The target is a DUF1653 domain-containing protein from Pseudomonadaceae. Its site combines a helix, neighboring strands and several loops, with nonpolar side chains lying beside charged ones, and the binder is an antibody Fv. Every structure and outcome described here is computed, and none has been tested in the laboratory.

Target sequence: MTTLTELAQHIAQLYPLRDKRVGKRYRVVGELAGMTELEELSGEPRYIRTLALRDRQHWDFMQPMS

Starting Fv: VH: EVQLVQSGAEVKKPGESLKISCKGSGYSSNFYWIGWVRQMPGKGLEWMGDIFMYLVVAYYSEKFKVQVTISADKSISTAYLQWSSLKASDTAMYYCARIDYRLSGALDYWGQGTLVTVSS VL: DIVMTQTPLSLSVTPGQPASISCRSSQSLVDSDGDNYLHWYLQKPGQSPQLLIYEASKRFEGVPDRFSGSGSGTDFTLKISRVEAEDVGVYYCMQSYTDPLTFGQGTKVEIK

Modelled complex:
Amino acid sequence: MTTLTELAQHIAQLYPLRDKRVGKRYRVVGELAGMTELEELSGEPRYIRTLALRDRQHWDFMQPMS
Amino acid sequence: EVQLVQSGAEVKKPGESLKISCKGSGYSSNFYWIGWVRQMPGKGLEWMGDIFMYLVVAYYSEKFKVQVTISADKSISTAYLQWSSLKASDTAMYYCARIDYRLSGALDYWGQGTLVTVSS
Amino acid sequence: DIVMTQTPLSLSVTPGQPASISCRSSQSLVDSDGDNYLHWYLQKPGQSPQLLIYEASKRFEGVPDRFSGSGSGTDFTLKISRVEAEDVGVYYCMQSYTDPLTFGQGTKVEIK
């Protein structure tokens, strides 16, 4: 059965941004004045500096390669 | 298939403005970065800056931040590189490329390039 | 800025013979997870660059297995086991460890 795997892939598409240090997934809600609002799968908000998204060692985009 | 298609070659005079484009296709969303790379005649590659298409937020290398503007229209998946006043030293090939964080920031797909010639 | 230095700058190879290109960075490109932020590109004559190797040693999709990468930290090598006519062009290394993204000067590979 691959139903749980299919669900996990669908969640990764909806919450494509992963914090590599803690393993949590986020979606980008919006940006204003250099600050970006993220939302966890749980609904919890998180605020980061927009330029922090450039940290390729901290953030991962969980997209398919092809 | 992922593709980046750039606007055609340009022949300009010093002092003229120019806006060149890079249209992406083969994506399901705008959740990616498009970078701009300059190649001066007979020279190597230089990263100029990039833009996060989802938020339309640009980042510039220090060398280029006052010389060009990077922008986008995410409704048509298109990034732009723009000069307000071209100089002869802007003569170069300009590439756009996707910055892929899953590949640790490798530039996995490139546009075909836009040749910009600036001469009197 | 991280300076990327390639050697040699030019290479003339008999078809079917191996080729090796070195890339050295002015500081380490490996993170705490052991990932190397070093990538190799080929720009064939008249074409856009294309990705060959990412993360020092991983072959991008569609790239022939005669291309291989090795190294970690500051010293990296691209090898072509048997050079073919379509392999001619300029090879670049690039680091994505920190901004700004920087390329090596390029290594021109020609068929002798």
């Amino acid at each position: 059965m691959t139903t749980l795997t299919e669900l996990a892939q669908h969640i990764a598409q909806l919450y494509p941004l992963r914090d590599k240090r803690v393993g949590k997934r986020y979606r980008v809600v919006g940006e204003l004045a250099g600050m970006t609002e993220l939302e966890e799968l749980s609904g919890e908000p998180r605020y980061i500096r927009t330029l922090a998204l450039r940290d390729r060692q901290h953030w991962d985009f969980m997209q398919p390669m092809s | 298939e992922v593709q980046l298609v750039q606007s055609g070659a340009e022949v300009k005079k010093p002092g003229e403005s120019l806006k060149i484009s890079c249209k992406g296709s083969g994506y399901s969303s705008n959740f990616y970065w498009i970078g701009w790379v300059r190649q001066m005649p007979g020279k190597g590659l230089e990263w100029m800056g990039d833009i996060f298409m989802y938020l339309v937020v640009a980042y510039y290398s220090e060398k280029f931040k006052v010389q060009v503007t990077i922008s986008a229209d995410k409704s048509i998946s298109t990034a732009y590189l723009q000069w307000s006043s071209l100089k002869a030293s802007d003569t170069a090939m300009y590439y756009c490329a996707r910055i892929d964080y899953r590949l640790s920031g490798a530039l996995d797909y490139w546009g075909q390039g836009t040749l910009v010639t600036v001469s009197s | 800025d991280i300076v990327m230095t390639q050697t040699p700058l030019s290479l003339s190879v008999t078809p079917g013979q191996p080729a090796s290109i070195s890339c050295r960075s002015s500081q380490s490109l490996v993170d705490s997870d052991g990932d190397n932020y070093l990538h190799w590109y080929l720009q064939k004559p008249g074409q856009s660059p294309q990705l060959l190797i990412y993360e020092a040693s991983k072959r991008f999709e569609g790239v022939p297995d005669r291309f291989s990468g090795s190294g970690s930290g500051t010293d990296f090598t691209l090898k072509i086991s048997r050079v073919e006519a379509e392999d001619v062009g300029v090879y670049y290394c690039m680091q994505s460890y920190t901004d700004p993204l920087t390329f090596g000067q390029g290594t021109k590979v020609e068929i002798k």

Numbering is sequential along each chain. Antibody residues are marked heavy or light, and all others belong to the target. At the start, the heavy chain covers a nonpolar surface around Val28, Leu53 and Phe61, while the light chain meets the loop bearing Arg56 and Gln57. Each mutant is compared with the parent, the best design up to that point.

Heavy Tyr59Gln replaces a CDR-H2 ring that lies against Arg54 of the target helix. Predicted affinity decreases sharply, and the mutant cannot be placed reliably on the target. A flat ring makes a good resting surface for arginine, which flexible glutamine probably cannot supply.

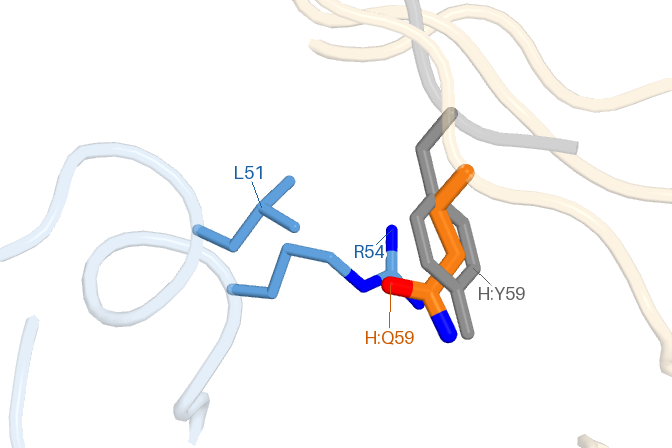
Heavy Tyr59Gln beside Leu51 and Arg54, with the old side chain gray, the new one orange and target residues blue. These views use one predicted model apiece and draw its polar contacts as dashes; the description keeps to bonds found in a majority of the models.

Light Tyr37Asp puts an acid in CDR-L1, where tyrosine touches Arg56 and Gln57. The edit is computed to be unfavorable. Aspartate only grazes Gln57, and although light Ser32 gains hydrogen bonding to Gln57 and light Asp33 pairs with Lys20, heavy-chain contacts with Leu17 and Leu53 are lost. The acid seems too short to stand in for the ring.

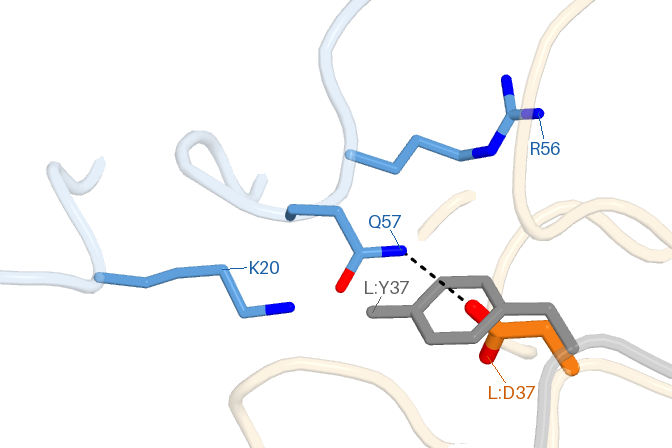
Light Tyr37Asp with target Lys20, Arg56 and Gln57.

Heavy Leu55Ile moves the branch point of a CDR-H2 side chain that rests on the strand residues Val28 and Glu31. Predicted affinity decreases greatly, and no dependable complex emerges. Since size and hydrophobicity hardly change, the fit probably depends on shape.

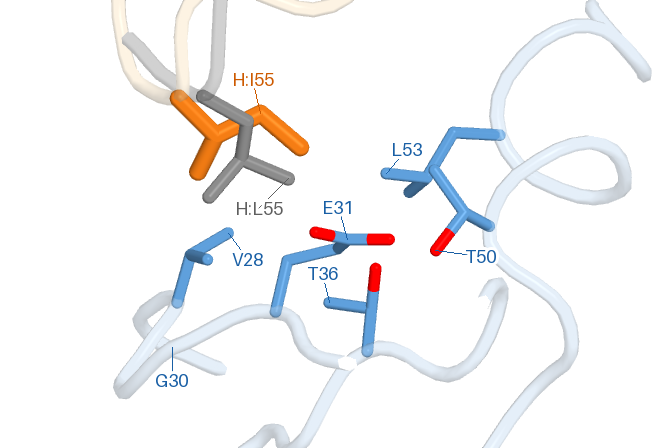
Heavy Leu55Ile among target Val28, Gly30, Glu31 and Leu53.

Heavy Trp33Tyr changes the CDR-H1 indole that spans Leu53, Arg54 and Phe61. The exchange is computed to be strongly unfavorable, leaving the binding mode uncertain. A smaller ring may be unable to cover helix and strand together.

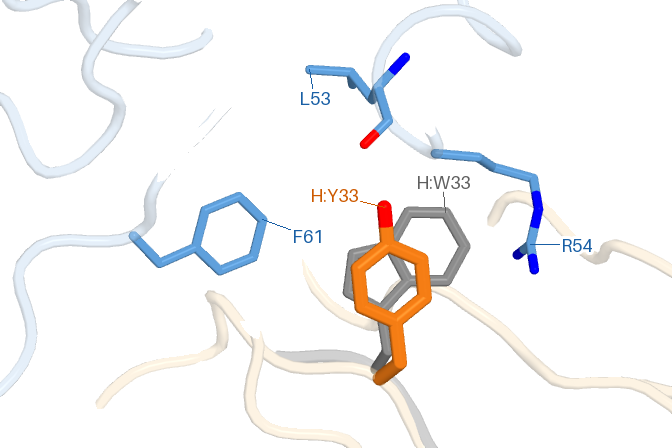
Heavy Trp33Tyr, laid onto the parent's pose, with target Leu53, Arg54 and Phe61.

Light Tyr37Phe removes only the hydroxyl from the ring against Arg56 and Gln57. Predicted affinity decreases steeply, with no trustworthy structure to inspect. Together with the aspartate mutant, this suggests that both ring and polar tip matter, although the parent's contacts show no specific role for the hydroxyl.

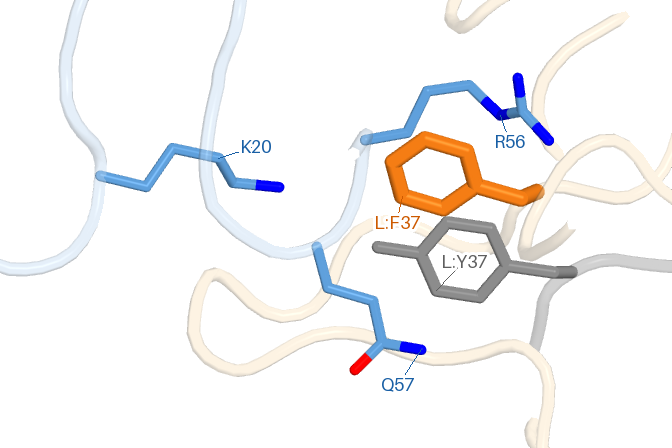
Light Tyr37Phe near target Lys20, Arg56 and Gln57.

Heavy Tyr101Arg alters a CDR-H3 residue that hydrogen-bonds to the Leu53 backbone and leans on Arg56 and Phe61. Predicted affinity increases, and this mutant becomes the parent. Arginine keeps those contacts and adds a hydrogen bond to the Trp59 backbone. Elsewhere, light Asp31 pairs with Lys20 and light Tyr37 bonds to the Arg56 backbone, while heavy Phe31 and heavy Trp33 lose some packing. Guanidinium is a good donor to backbone carbonyls, which plausibly outweighs the like charge of nearby Arg56.

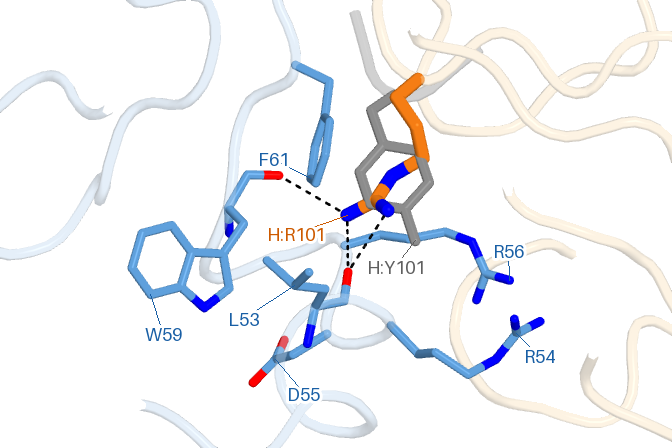
Heavy Tyr101Arg with target Leu53, Asp55, Arg56, Trp59 and Phe61.

Light Asp31Asn/Ser96His changes both the aspartate that pairs with Lys20 and touches Gln57 and a CDR-L3 serine whose backbone bonds to Arg56. The pair is computed to be very unfavorable, and no reliable arrangement is found. Either the lost charge or the bulk of histidine could be responsible.

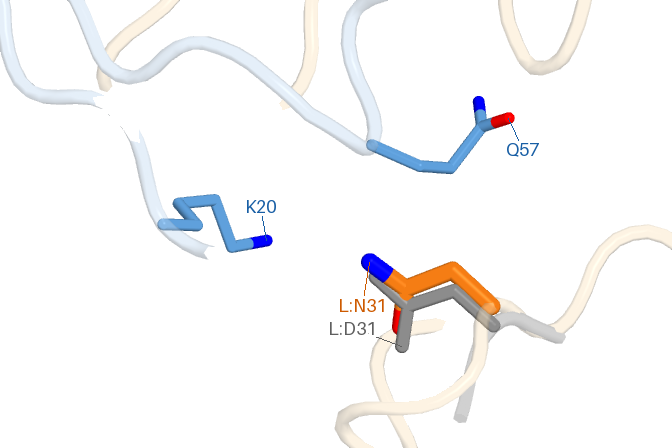
Light Asp31Asn, laid onto the parent's pose, beside target Lys20 and Gln57.

Heavy Phe31Leu/Arg102Lys replaces a CDR-H1 ring lying on Pro16, Val28 and Phe61, and a CDR-H3 arginine touching Gln63. Predicted affinity decreases greatly. Lysine still meets Gln63, but leucine keeps only Pro16 and Phe61, and light Asp31 leaves Gln57. Poorer coverage of the nonpolar patch is a likely cause, though the edits are not separated.

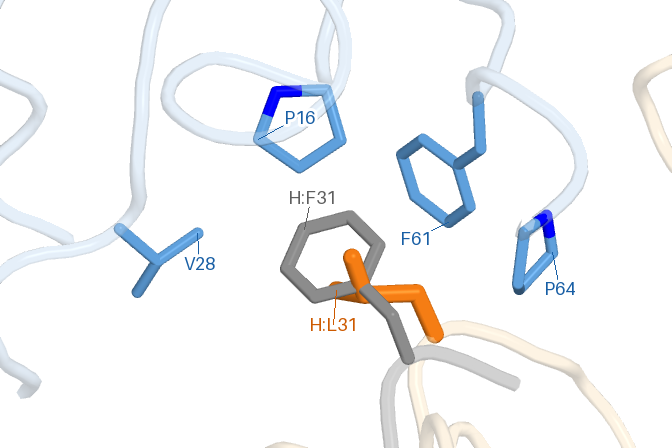
Heavy Phe31Leu with target Pro16, Val28, Phe61 and Pro64.

Heavy Tyr59Phe takes the hydroxyl off a ring that now contacts Leu51 as well as Arg54. The edit is computed to be favorable and is carried forward. Phenylalanine retains both partners, and heavy Trp33 regains its packing against Leu53 and Arg54. Read alongside the glutamine mutant, this suggests that the helix needs an aromatic face here and has little use for a polar group.

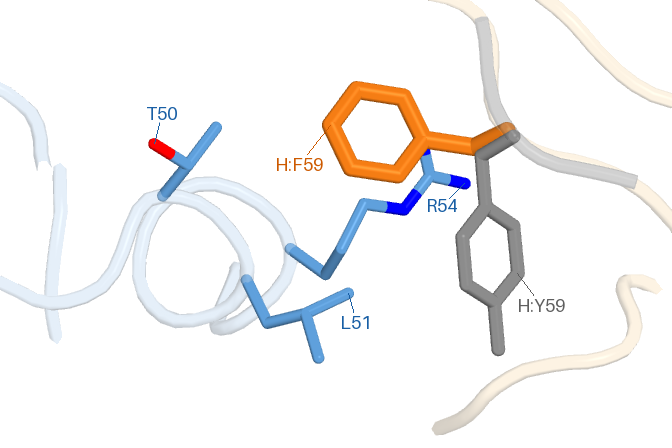
Heavy Tyr59Phe beside target Thr50, Leu51 and Arg54.

Heavy Phe31Ile/Leu55Tyr exchanges the ring on Pro16, Val28 and Phe61 for a branched chain, and the leucine on Val28, Gly30 and Glu31 for a ring. Predicted affinity decreases sharply, and the Fv has no well-defined placement. Isoleucine may underfill one position or tyrosine crowd the other.

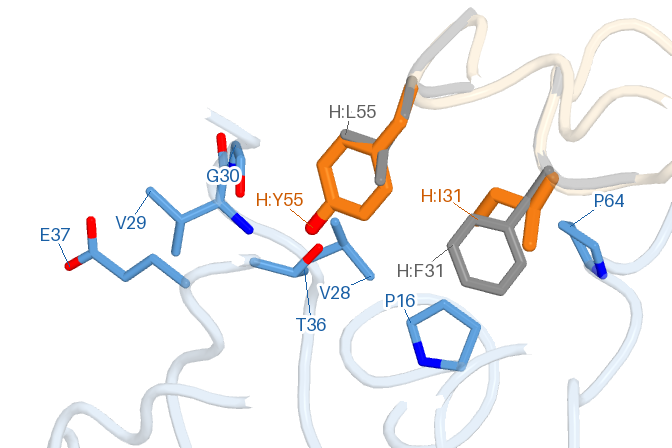
Heavy Phe31Ile/Leu55Tyr, laid onto the parent's pose, near target Pro16, Val28, Gly30 and Thr36.

Heavy Val57His enlarges a CDR-H2 residue that touches Glu31. The change is computed to be unfavorable. Histidine nevertheless hydrogen-bonds to Glu31 and contacts Thr50, which heavy Phe59 now reaches too. These contacts do not explain the loss, although stripping water from polar groups may cost more than the bond returns.

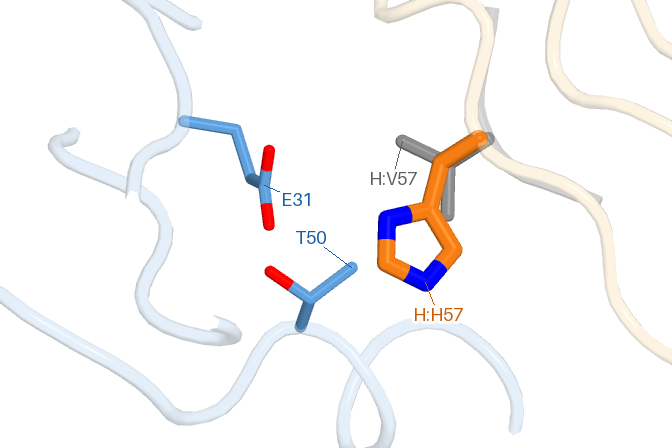
Heavy Val57His with target Glu31 and Thr50.

Heavy Arg102Ser shortens a side chain that in this parent runs along Phe61, Met62 and Gln63. Predicted affinity increases, and the edit joins the parent. Serine only brushes Phe61 and Gln63, while heavy Tyr32 comes to rest on Pro64. Removing a long cation, which the earlier lysine did not do, may let the target's C-terminal segment settle against CDR-H1.

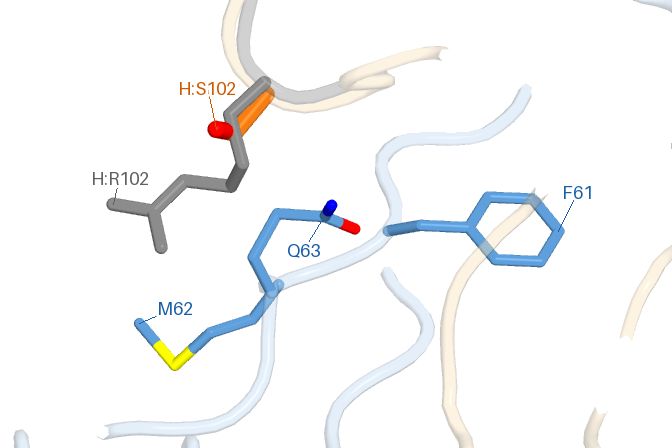
Heavy Arg102Ser alongside target Phe61, Met62 and Gln63.

Heavy Ser104Glu adds an acid in CDR-H3, where serine scarcely reaches Arg56. Predicted affinity is essentially unchanged, and the parent is retained. Glutamate forms a salt bridge with Lys20, but the attraction may be offset by the cost of desolvating and ordering flexible side chains.

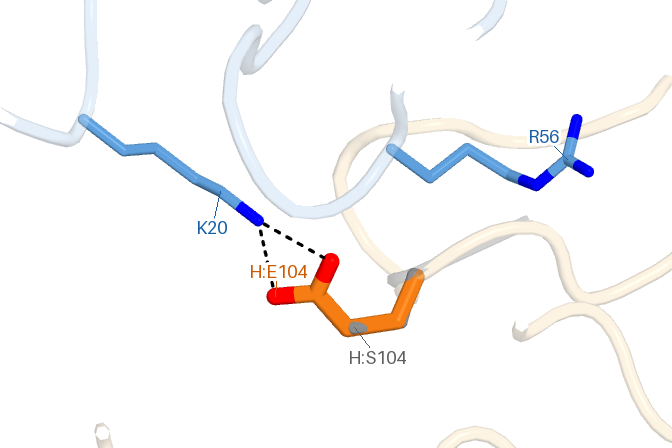
Heavy Ser104Glu with target Lys20 and Arg56.

Heavy Gly26His/Leu55Thr alters a CDR-H1 glycine in glancing contact with Met65 and Ser66, together with the leucine on Val28, Gly30 and Glu31. The mutant is computed to be strongly unfavorable and yields no credible complex. Threonine branches next to the backbone, as isoleucine does, and may fit poorly for the same reason, but histidine could also contribute.

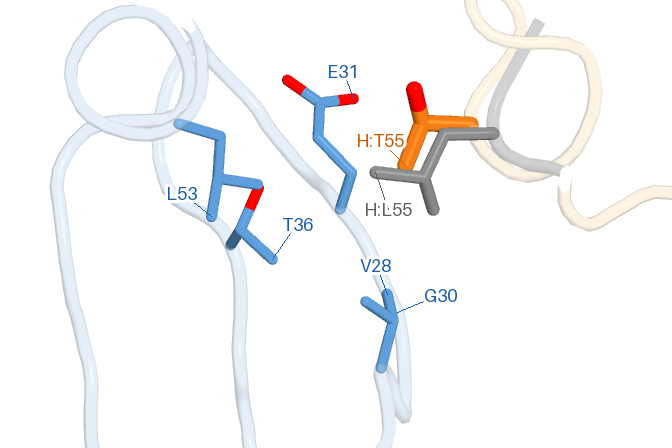
Heavy Leu55Thr among target Val28, Gly30, Glu31, Thr36 and Leu53.

Heavy Ser28Leu replaces a CDR-H1 serine that lies against Met65 and bonds to its backbone through both main chain and hydroxyl. Predicted affinity decreases greatly. Leucine finds no lasting contact, heavy Tyr27 and heavy Tyr32 lose Pro64, and heavy Arg101 loses a bond it makes to the Asp55 backbone in the parent. The serine appears to pin the target's tail where neighboring rings can reach it.

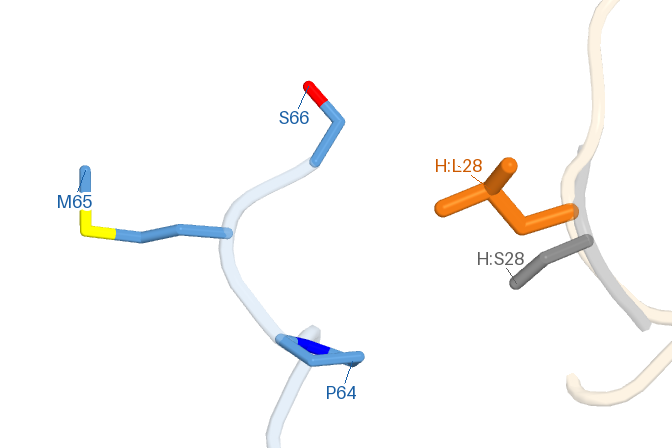
Heavy Ser28Leu beside target Pro64, Met65 and Ser66.

Heavy Val56Pro/Arg98Thr changes a CDR-H2 valine with no persistent target contact and a CDR-H3 arginine that just skims Gln63. The pair is computed to be favorable, and both edits are kept. Neither new residue steadily touches the target. Heavy Tyr27 gains a hydrogen bond to Gln63, while heavy Tyr54 loses its bond to the Val28 backbone and heavy Val57 leaves Glu31. The benefit is probably indirect, through loop shape, and cannot be assigned to either edit.

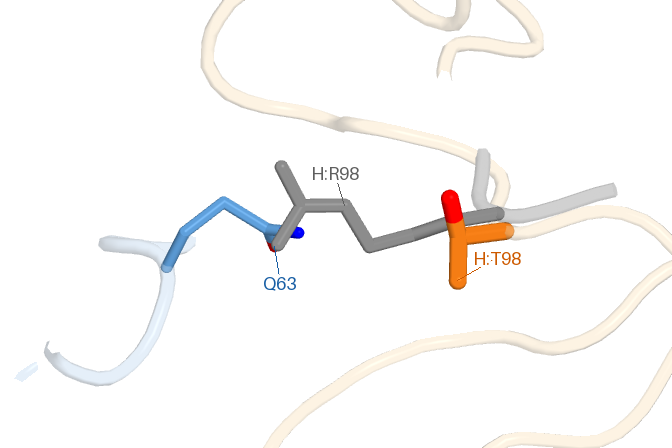
Heavy Arg98Thr with target Gln63.

Light Tyr97Asn replaces a CDR-L3 residue that lies against Gln57 and bonds to it through its own backbone. Predicted affinity stays about level, so the parent stands. Asparagine preserves the backbone bond and trades the packing for a side-chain hydrogen bond to Gln57, apparently an even exchange.

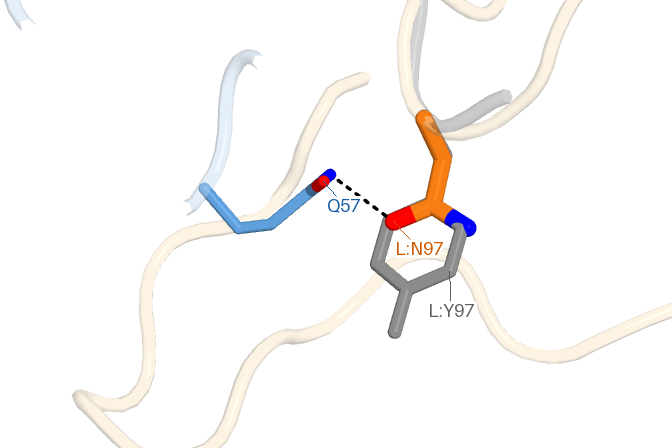
Light Tyr97Asn next to target Gln57.

Heavy Phe31Thr puts a small polar residue in place of the ring on Pro16, Val28 and Phe61. Predicted affinity decreases sharply. The Fv adopts a different pose, in which threonine touches Leu32. This isolated edit suggests that the ring anchors the binding mode, in keeping with the paired mutants carrying leucine or isoleucine here.

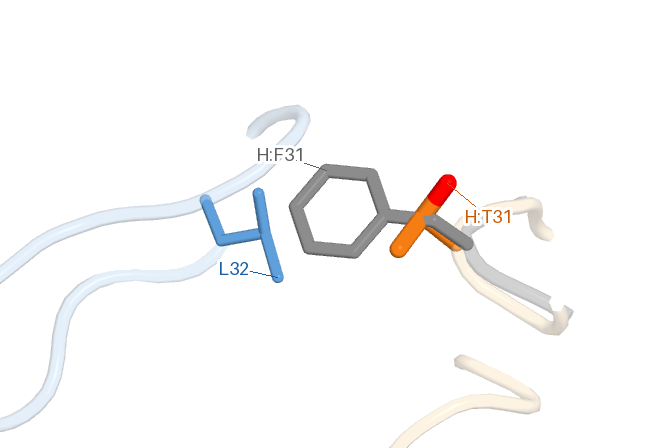
Heavy Phe31Thr near target Leu32, with the parent laid onto the mutant's pose.

The best design overall carries heavy Val56Pro/Tyr59Phe/Arg98Thr/Tyr101Arg/Arg102Ser and an unchanged light chain. It is computed to be far more favorable than the starting Fv, and its interface is predicted with confidence.

Final Fv: VH: EVQLVQSGAEVKKPGESLKISCKGSGYSSNFYWIGWVRQMPGKGLEWMGDIFMYLPVAFYSEKFKVQVTISADKSISTAYLQWSSLKASDTAMYYCATIDRSLSGALDYWGQGTLVTVSS VL: DIVMTQTPLSLSVTPGQPASISCRSSQSLVDSDGDNYLHWYLQKPGQSPQLLIYEASKRFEGVPDRFSGSGSGTDFTLKISRVEAEDVGVYYCMQSYTDPLTFGQGTKVEIK

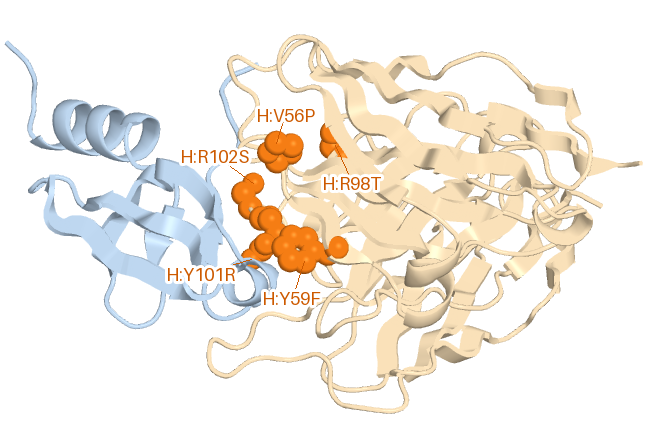
The final complex, with the target pale blue, the binder pale orange and side chains that differ from the start as orange spheres.

Against this target, the predictions favor closely fitted nonpolar side chains: phenylalanine at heavy 31 over Pro16, Val28 and Phe61, tryptophan at heavy 33 between helix and strand, leucine at heavy 55 along the strand, and phenylalanine at heavy 59 against Leu51 and Arg54. They also favor hydrogen bonding to the target's backbone, from arginine at heavy 101 to Leu53, Asp55 and Trp59, and from serine at heavy 28 to Met65. Tyrosine suits light 37, a small residue suits heavy 102, and proline at heavy 56 with threonine at heavy 98 is favored as a pair. Heavy Asp50 meets the charge of Arg54, and light Asp99 that of Arg54 and Arg56, though neither is varied.

The predictions disfavor shrinking the rings at heavy 31, 33 and 59, branching next to the backbone at heavy 55, placing leucine at heavy 28 or histidine at heavy 57, and removing the hydroxyl at light 37. New polar contacts to the side chains of Lys20, Glu31 or Gln57 bring no predicted gain by themselves, so shape and backbone recognition appear to count for more at this site.